Q: The target is a MoaD/ThiS family protein from Anaerolineaceae: MNKKPVINVRFFSHLKDKAGVDAISMEIAPNSTIADLKQQIIAAYPALDTHLTNILILINSQIAIDEDVIPDDCTVSFMTPIGGG

The starting design is a 93-residue minibinder: PSPETLALTVVINLNELAVLLRRSGKISARMFRKAVNVLQKGVDPLLNGEDLDDIFVDFRALAKDLREKSGGRFSKREQRIFNRAVRSLRAHQ

How does it sit?

A: Structures and binding effects alike are computed here, not measured. On the binder's first helix, T5, L8, V11 and I12 cover a patch around target L56 and P81, while R23 forms a salt bridge with target E67. On the second, Q40 hydrogen-bonds to the target backbone at S61 and I63, and V43 and L47 rest against target L58.

Q: What does T5V/T9Y/I12N/Q40H do?

A: It scores far below the start, with no reliable placement on the target. I12's nonpolar packing and Q40's hydrogen bonds are both at stake, but the effects cannot be separated.

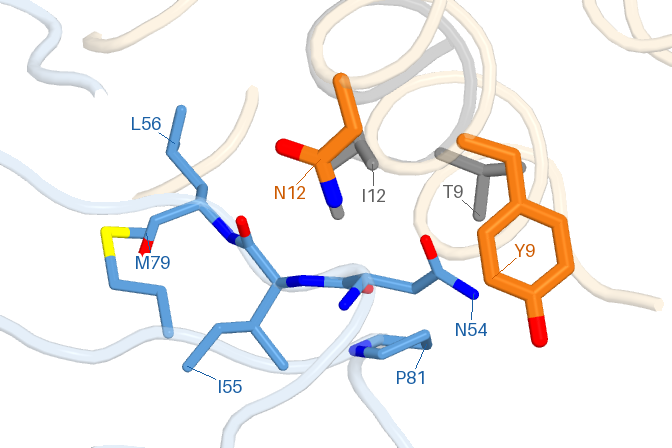
I12N/T9Y near target N54, L56 and P81, with old side chains gray, new ones orange and target residues blue. Only one of the repeated predictions is pictured each time, with dashes for its possible hydrogen bonds; only those that persist from model to model count as bonds in the text.

Q: And I12L/R23H/Q40L/V43Y?

A: This variant is a far poorer predicted binder, and its position is uncertain. Four contacting residues change, and leucine cannot supply Q40's side-chain hydrogen bonds.

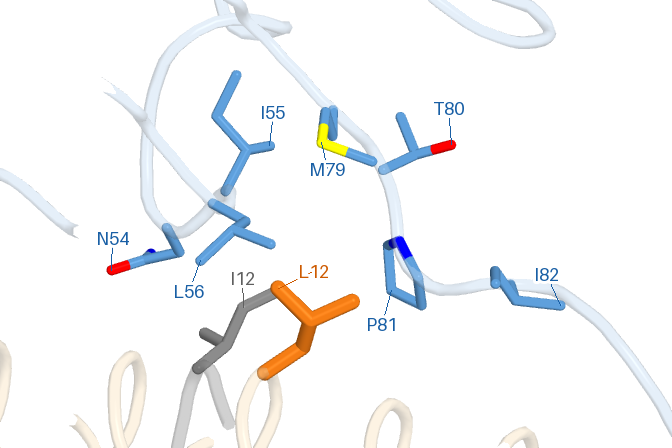
I12L near target N54, L56 and P81.

Q: How about L8V/R23K?

A: It is inferior by the score. V8 keeps leucine's partners, but K23, though still positive, loses the bridge to target E67, a plausible cause. Binder L47 also trades target M79 for F12 and S61.

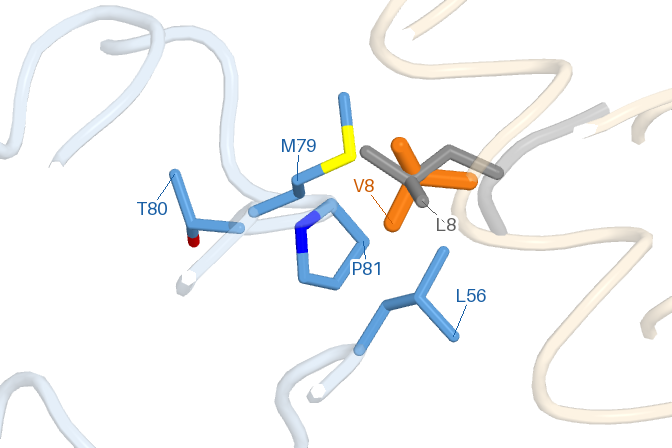
L8V beside target L56, M79, T80 and P81.

Q: What comes of T9I/S88A?

A: It is predicted to improve binding and becomes the best design so far. T9 only grazes target P81, whereas the larger, nonpolar I9 lies against it. Binder position 88, on helix 4, has no lasting target contact either way. The added packing may help, but neither substitution is isolated.

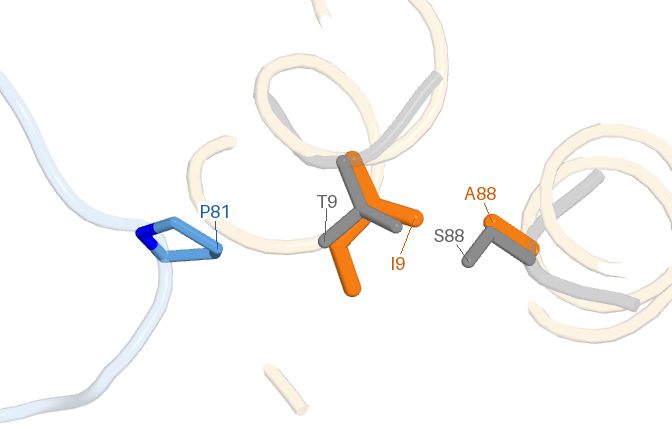
T9I/S88A with target P81.

Q: Building on that, what about T5I/V11W/L39M/D44L?

A: It scores far below the best design so far and has no dependable pose. Tryptophan may be too bulky where V11 meets target L56, though the other substitutions could contribute.

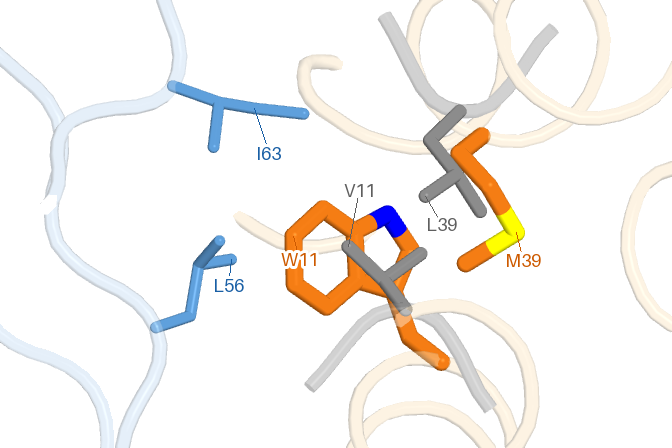
V11W/L39M near target L56 and I63.

Q: And Q79R/F82Y?

A: The score is essentially unchanged, so neither is kept. These positions on binder helix 4 make no steady contact with the target before or after.

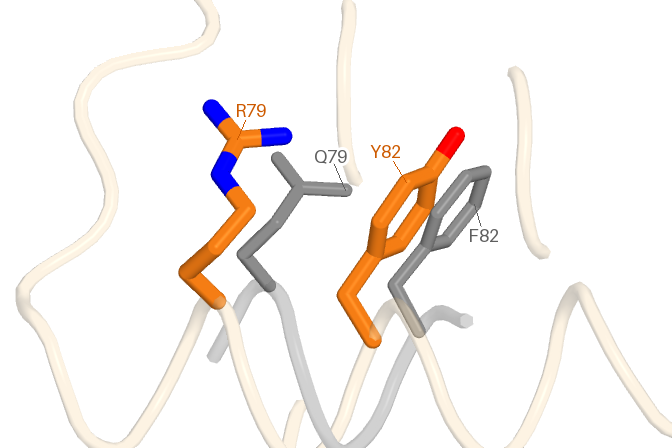
Q79R/F82Y, with no target residue close enough to draw.

Q: How does I12T/N15F fare?

A: It is expected to be a much weaker binder. F15 engages target I55, L56 and I63, where asparagine only skims I63 and I65. T12 gives up target N54 and I55 but hydrogen-bonds to the target's I82 backbone. The binder shifts, and its L8 leaves target L56 and P81, so the new contacts seem not to repay those lost.

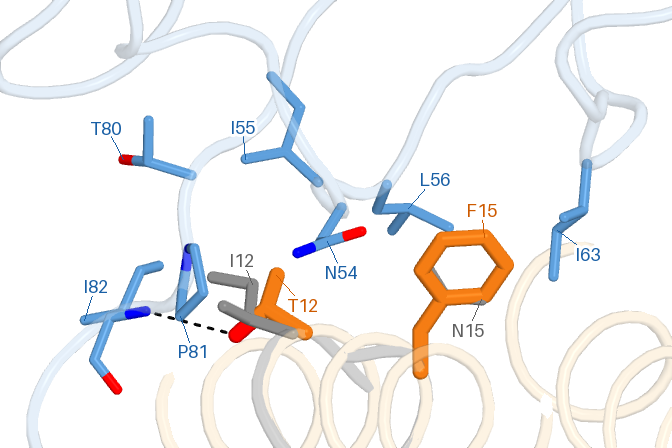
I12T/N15F near target I55, L56, I63 and I82, with the old binder laid onto the new pose.

Q: What about I12V/E16R/R23N/V43I?

A: It is a poorer predicted binder. The smaller V12 no longer reaches target N54, though R16 now hydrogen-bonds to it, and I43 keeps valine's partners. N23 loses the bridge to target E67, which may outweigh the new bond.

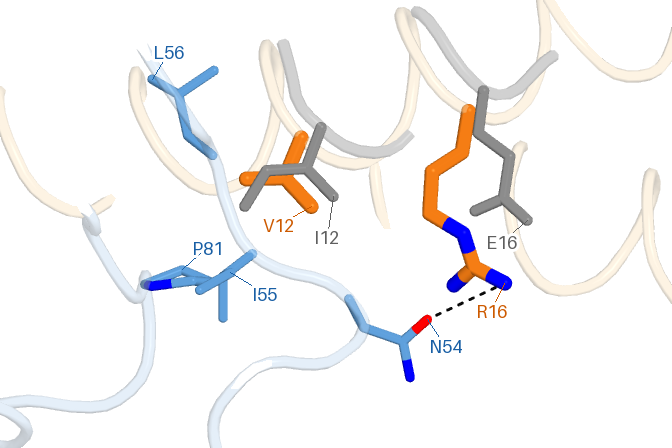
I12V/E16R beside target N54, I55, L56 and P81.

Q: And I12S/D44P?

A: This is predicted to impair binding greatly. Small, polar serine only brushes target L56 and P81, giving up isoleucine's packing. Proline loses a faint contact with target S61 and may also distort binder helix 2.

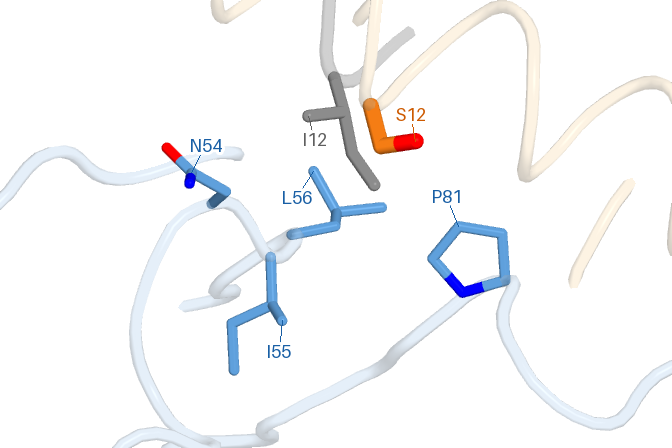
I12S beside target N54, I55, L56 and P81.

Q: What does R23Q/V43L do?

A: It is far inferior by the score. Neutral Q23 loses target E67, while L43 keeps target I63 but not L58. Either loss could matter.

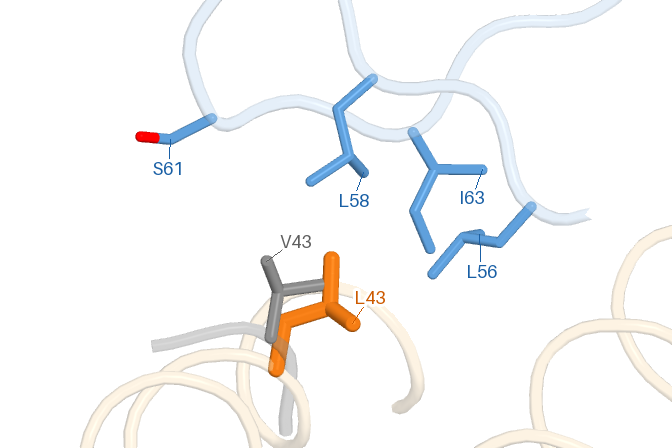
V43L among target L56, L58, S61 and I63.

Q: And T5L/N15W?

A: The variant scores far below the best design so far. L5 meets target P81 as threonine does, and W15 makes firmer contact with target I63 than asparagine. These contacts do not explain the drop.

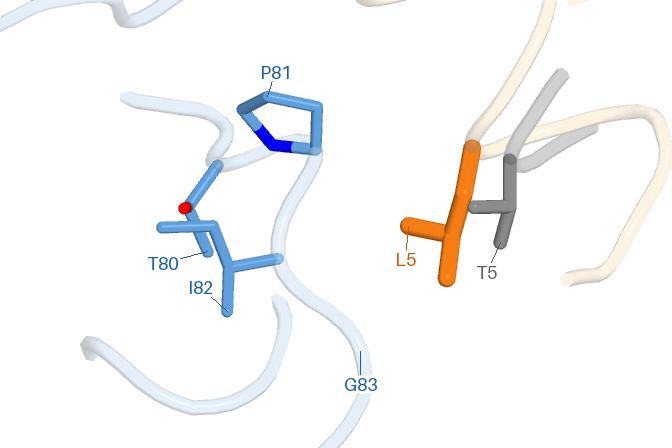
T5L near target T80, P81, I82 and G83.

Q: How about R23Y/L39Q/D44A/L47H?

A: A much weaker binder is expected, and no trustworthy pose emerges. Removing R23's charge may contribute, as may putting polar histidine where L47 covers target L58 and M79.

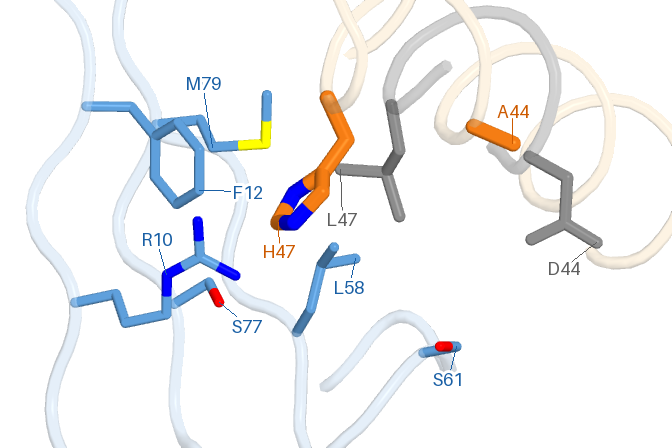
L47H/D44A near target F12, L58, S61 and M79.

Q: What happens with R23K/Q40T?

A: It is a far poorer predicted binder. Lysine again misses target E67. T40 still touches target Q62 but loses the backbone hydrogen bonds, suggesting that both positions need reach as well as polarity.

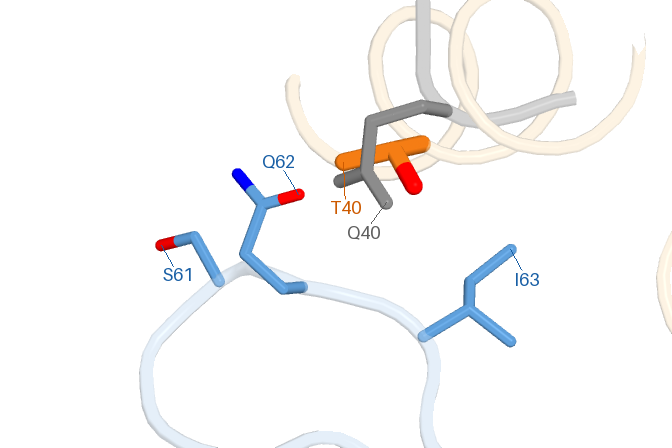
Q40T beside target S61, Q62 and I63.

Q: And N15L/N48R/F82Y/V86L?

A: It is superior by the score and becomes the best design so far. L15 settles against target I63 and I65, which asparagine hardly reaches, and Q40 adds packing with target I63. The other substituted positions have no steady target contact before or after. Leucine meeting a hydrophobic patch is the likeliest explanation, although no variant isolates it.

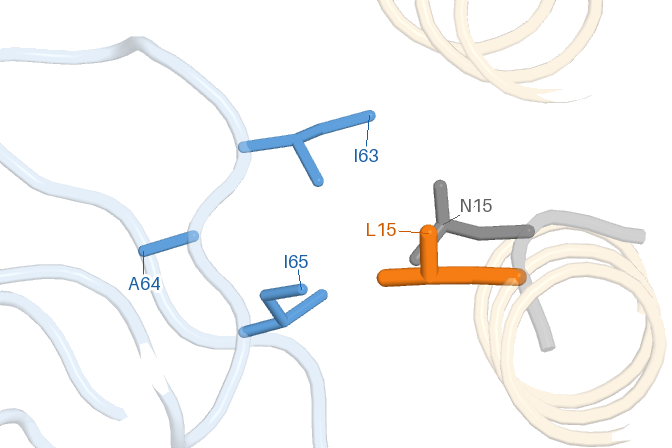
N15L beside target I63, A64 and I65.

Q: From there, what does L8Q/L39Y do?

A: It is predicted to impair binding severely, leaving the placement uncertain. Polar glutamine may suit target L56 and P81 poorly compared with L8, and tyrosine adds bulk where L39 skims target I63.

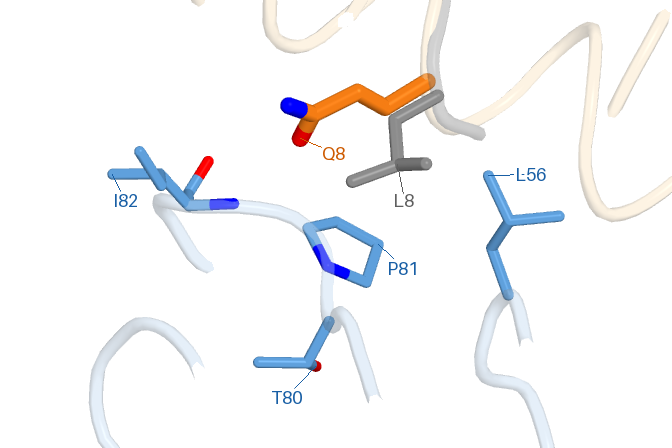
L8Q near target L56, T80 and P81, with the variant laid onto the earlier design's pose.

Q: What about L8F/R23Y/Q40H/D44R?

A: It scores far below the best design so far, without a reliable pose. L8's packing, R23's salt bridge and Q40's hydrogen bonds are all at risk, so no single cause stands out.

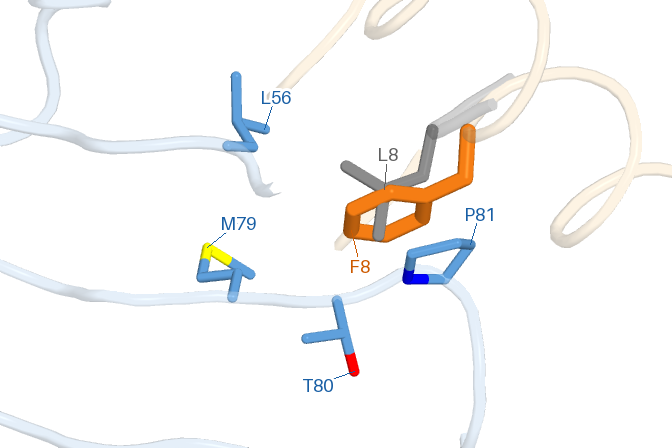
L8F beside target L56, M79, T80 and P81.

Q: And I9T/D44N/Y82F/A88S?

A: It scores about level and is not carried forward. T9 loosens the contact with target P81, N44 grazes target S61 as aspartate does, and binder positions 82 and 88 stay off the interface. I9 and A88 thus seem dispensable in this setting.

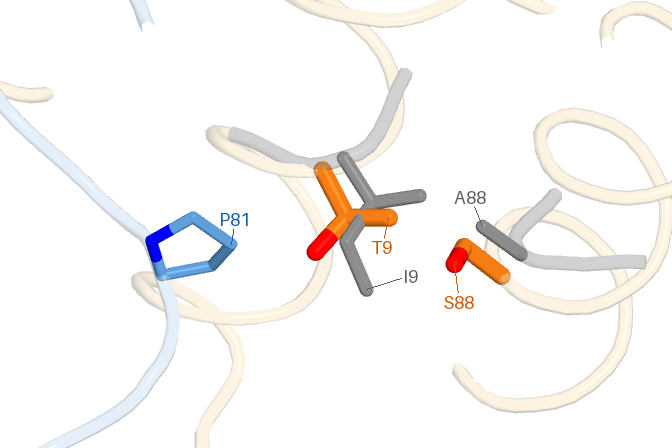
I9T/A88S with target P81.

Q: How does I9T/E16Q/L20D/I55S fare?

A: Predicted binding is about the same, and the variant is not kept. T9 again eases off target P81, Q16 loses a faint touch on target N54, and binder positions 20 and 55 have no steady partner. Binder V43 trades target L58 and I63 for L56, with no evident net cost.

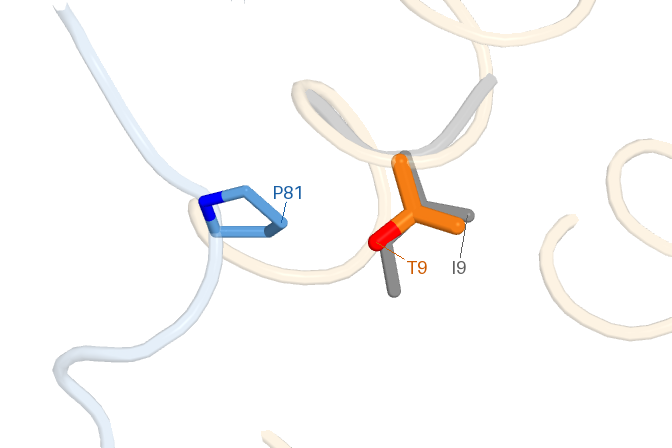
I9T beside target P81.

Q: And Q40V/D44T?

A: It is expected to be a far weaker binder, with no dependable placement. Valine cannot reproduce Q40's hydrogen bonds, which probably matters more than altering D44's slight contact with target S61.

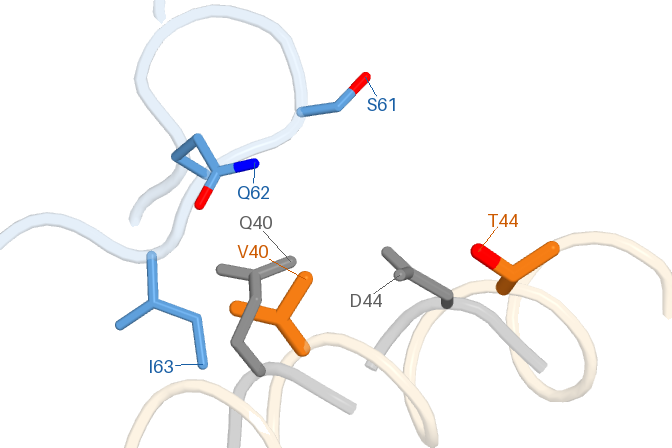
Q40V/D44T near target S61, Q62 and I63.

Q: Which design is best overall?

A: The one carrying T9I/N15L/N48R/F82Y/V86L/S88A, which scores above the start and has a confidently predicted interface: PSPETLALIVVINLLELAVLLRRSGKISARMFRKAVNVLQKGVDPLLRGEDLDDIFVDFRALAKDLREKSGGRFSKREQRIYNRALRALRAHQ

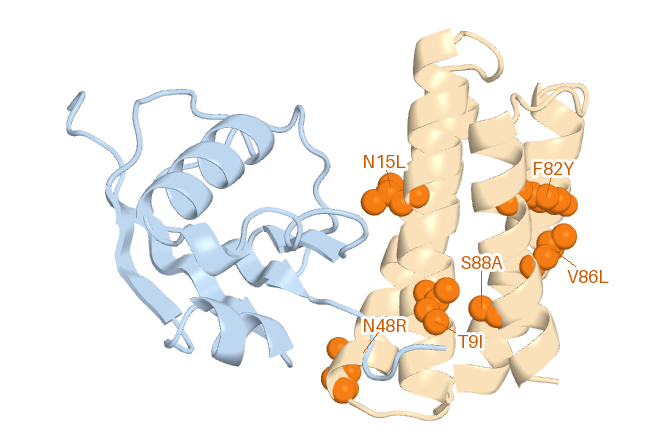
The whole final complex, with the target pale blue, the binder pale orange and side chains that differ from the start as orange spheres.

Q: What does this target want from a binder?

A: The predictions favor medium-sized aliphatic side chains: binder L8, V11 and I12 around target L56 and P81, L15 on target I63 and I65, and V43 and L47 over target L58. Isoleucine at binder position 9 adds packing but appears optional.

They also favor two long polar side chains: R23 to reach target E67, and Q40 to hydrogen-bond with the target backbone at S61 and I63. Every variant replacing binder L8, I12, R23 or Q40 scores lower, though always alongside other substitutions.

On the same combined evidence, the predictions argue against smaller or polar residues at binder positions 8 and 12, large aromatics at 11 and 15, and even lysine in place of R23.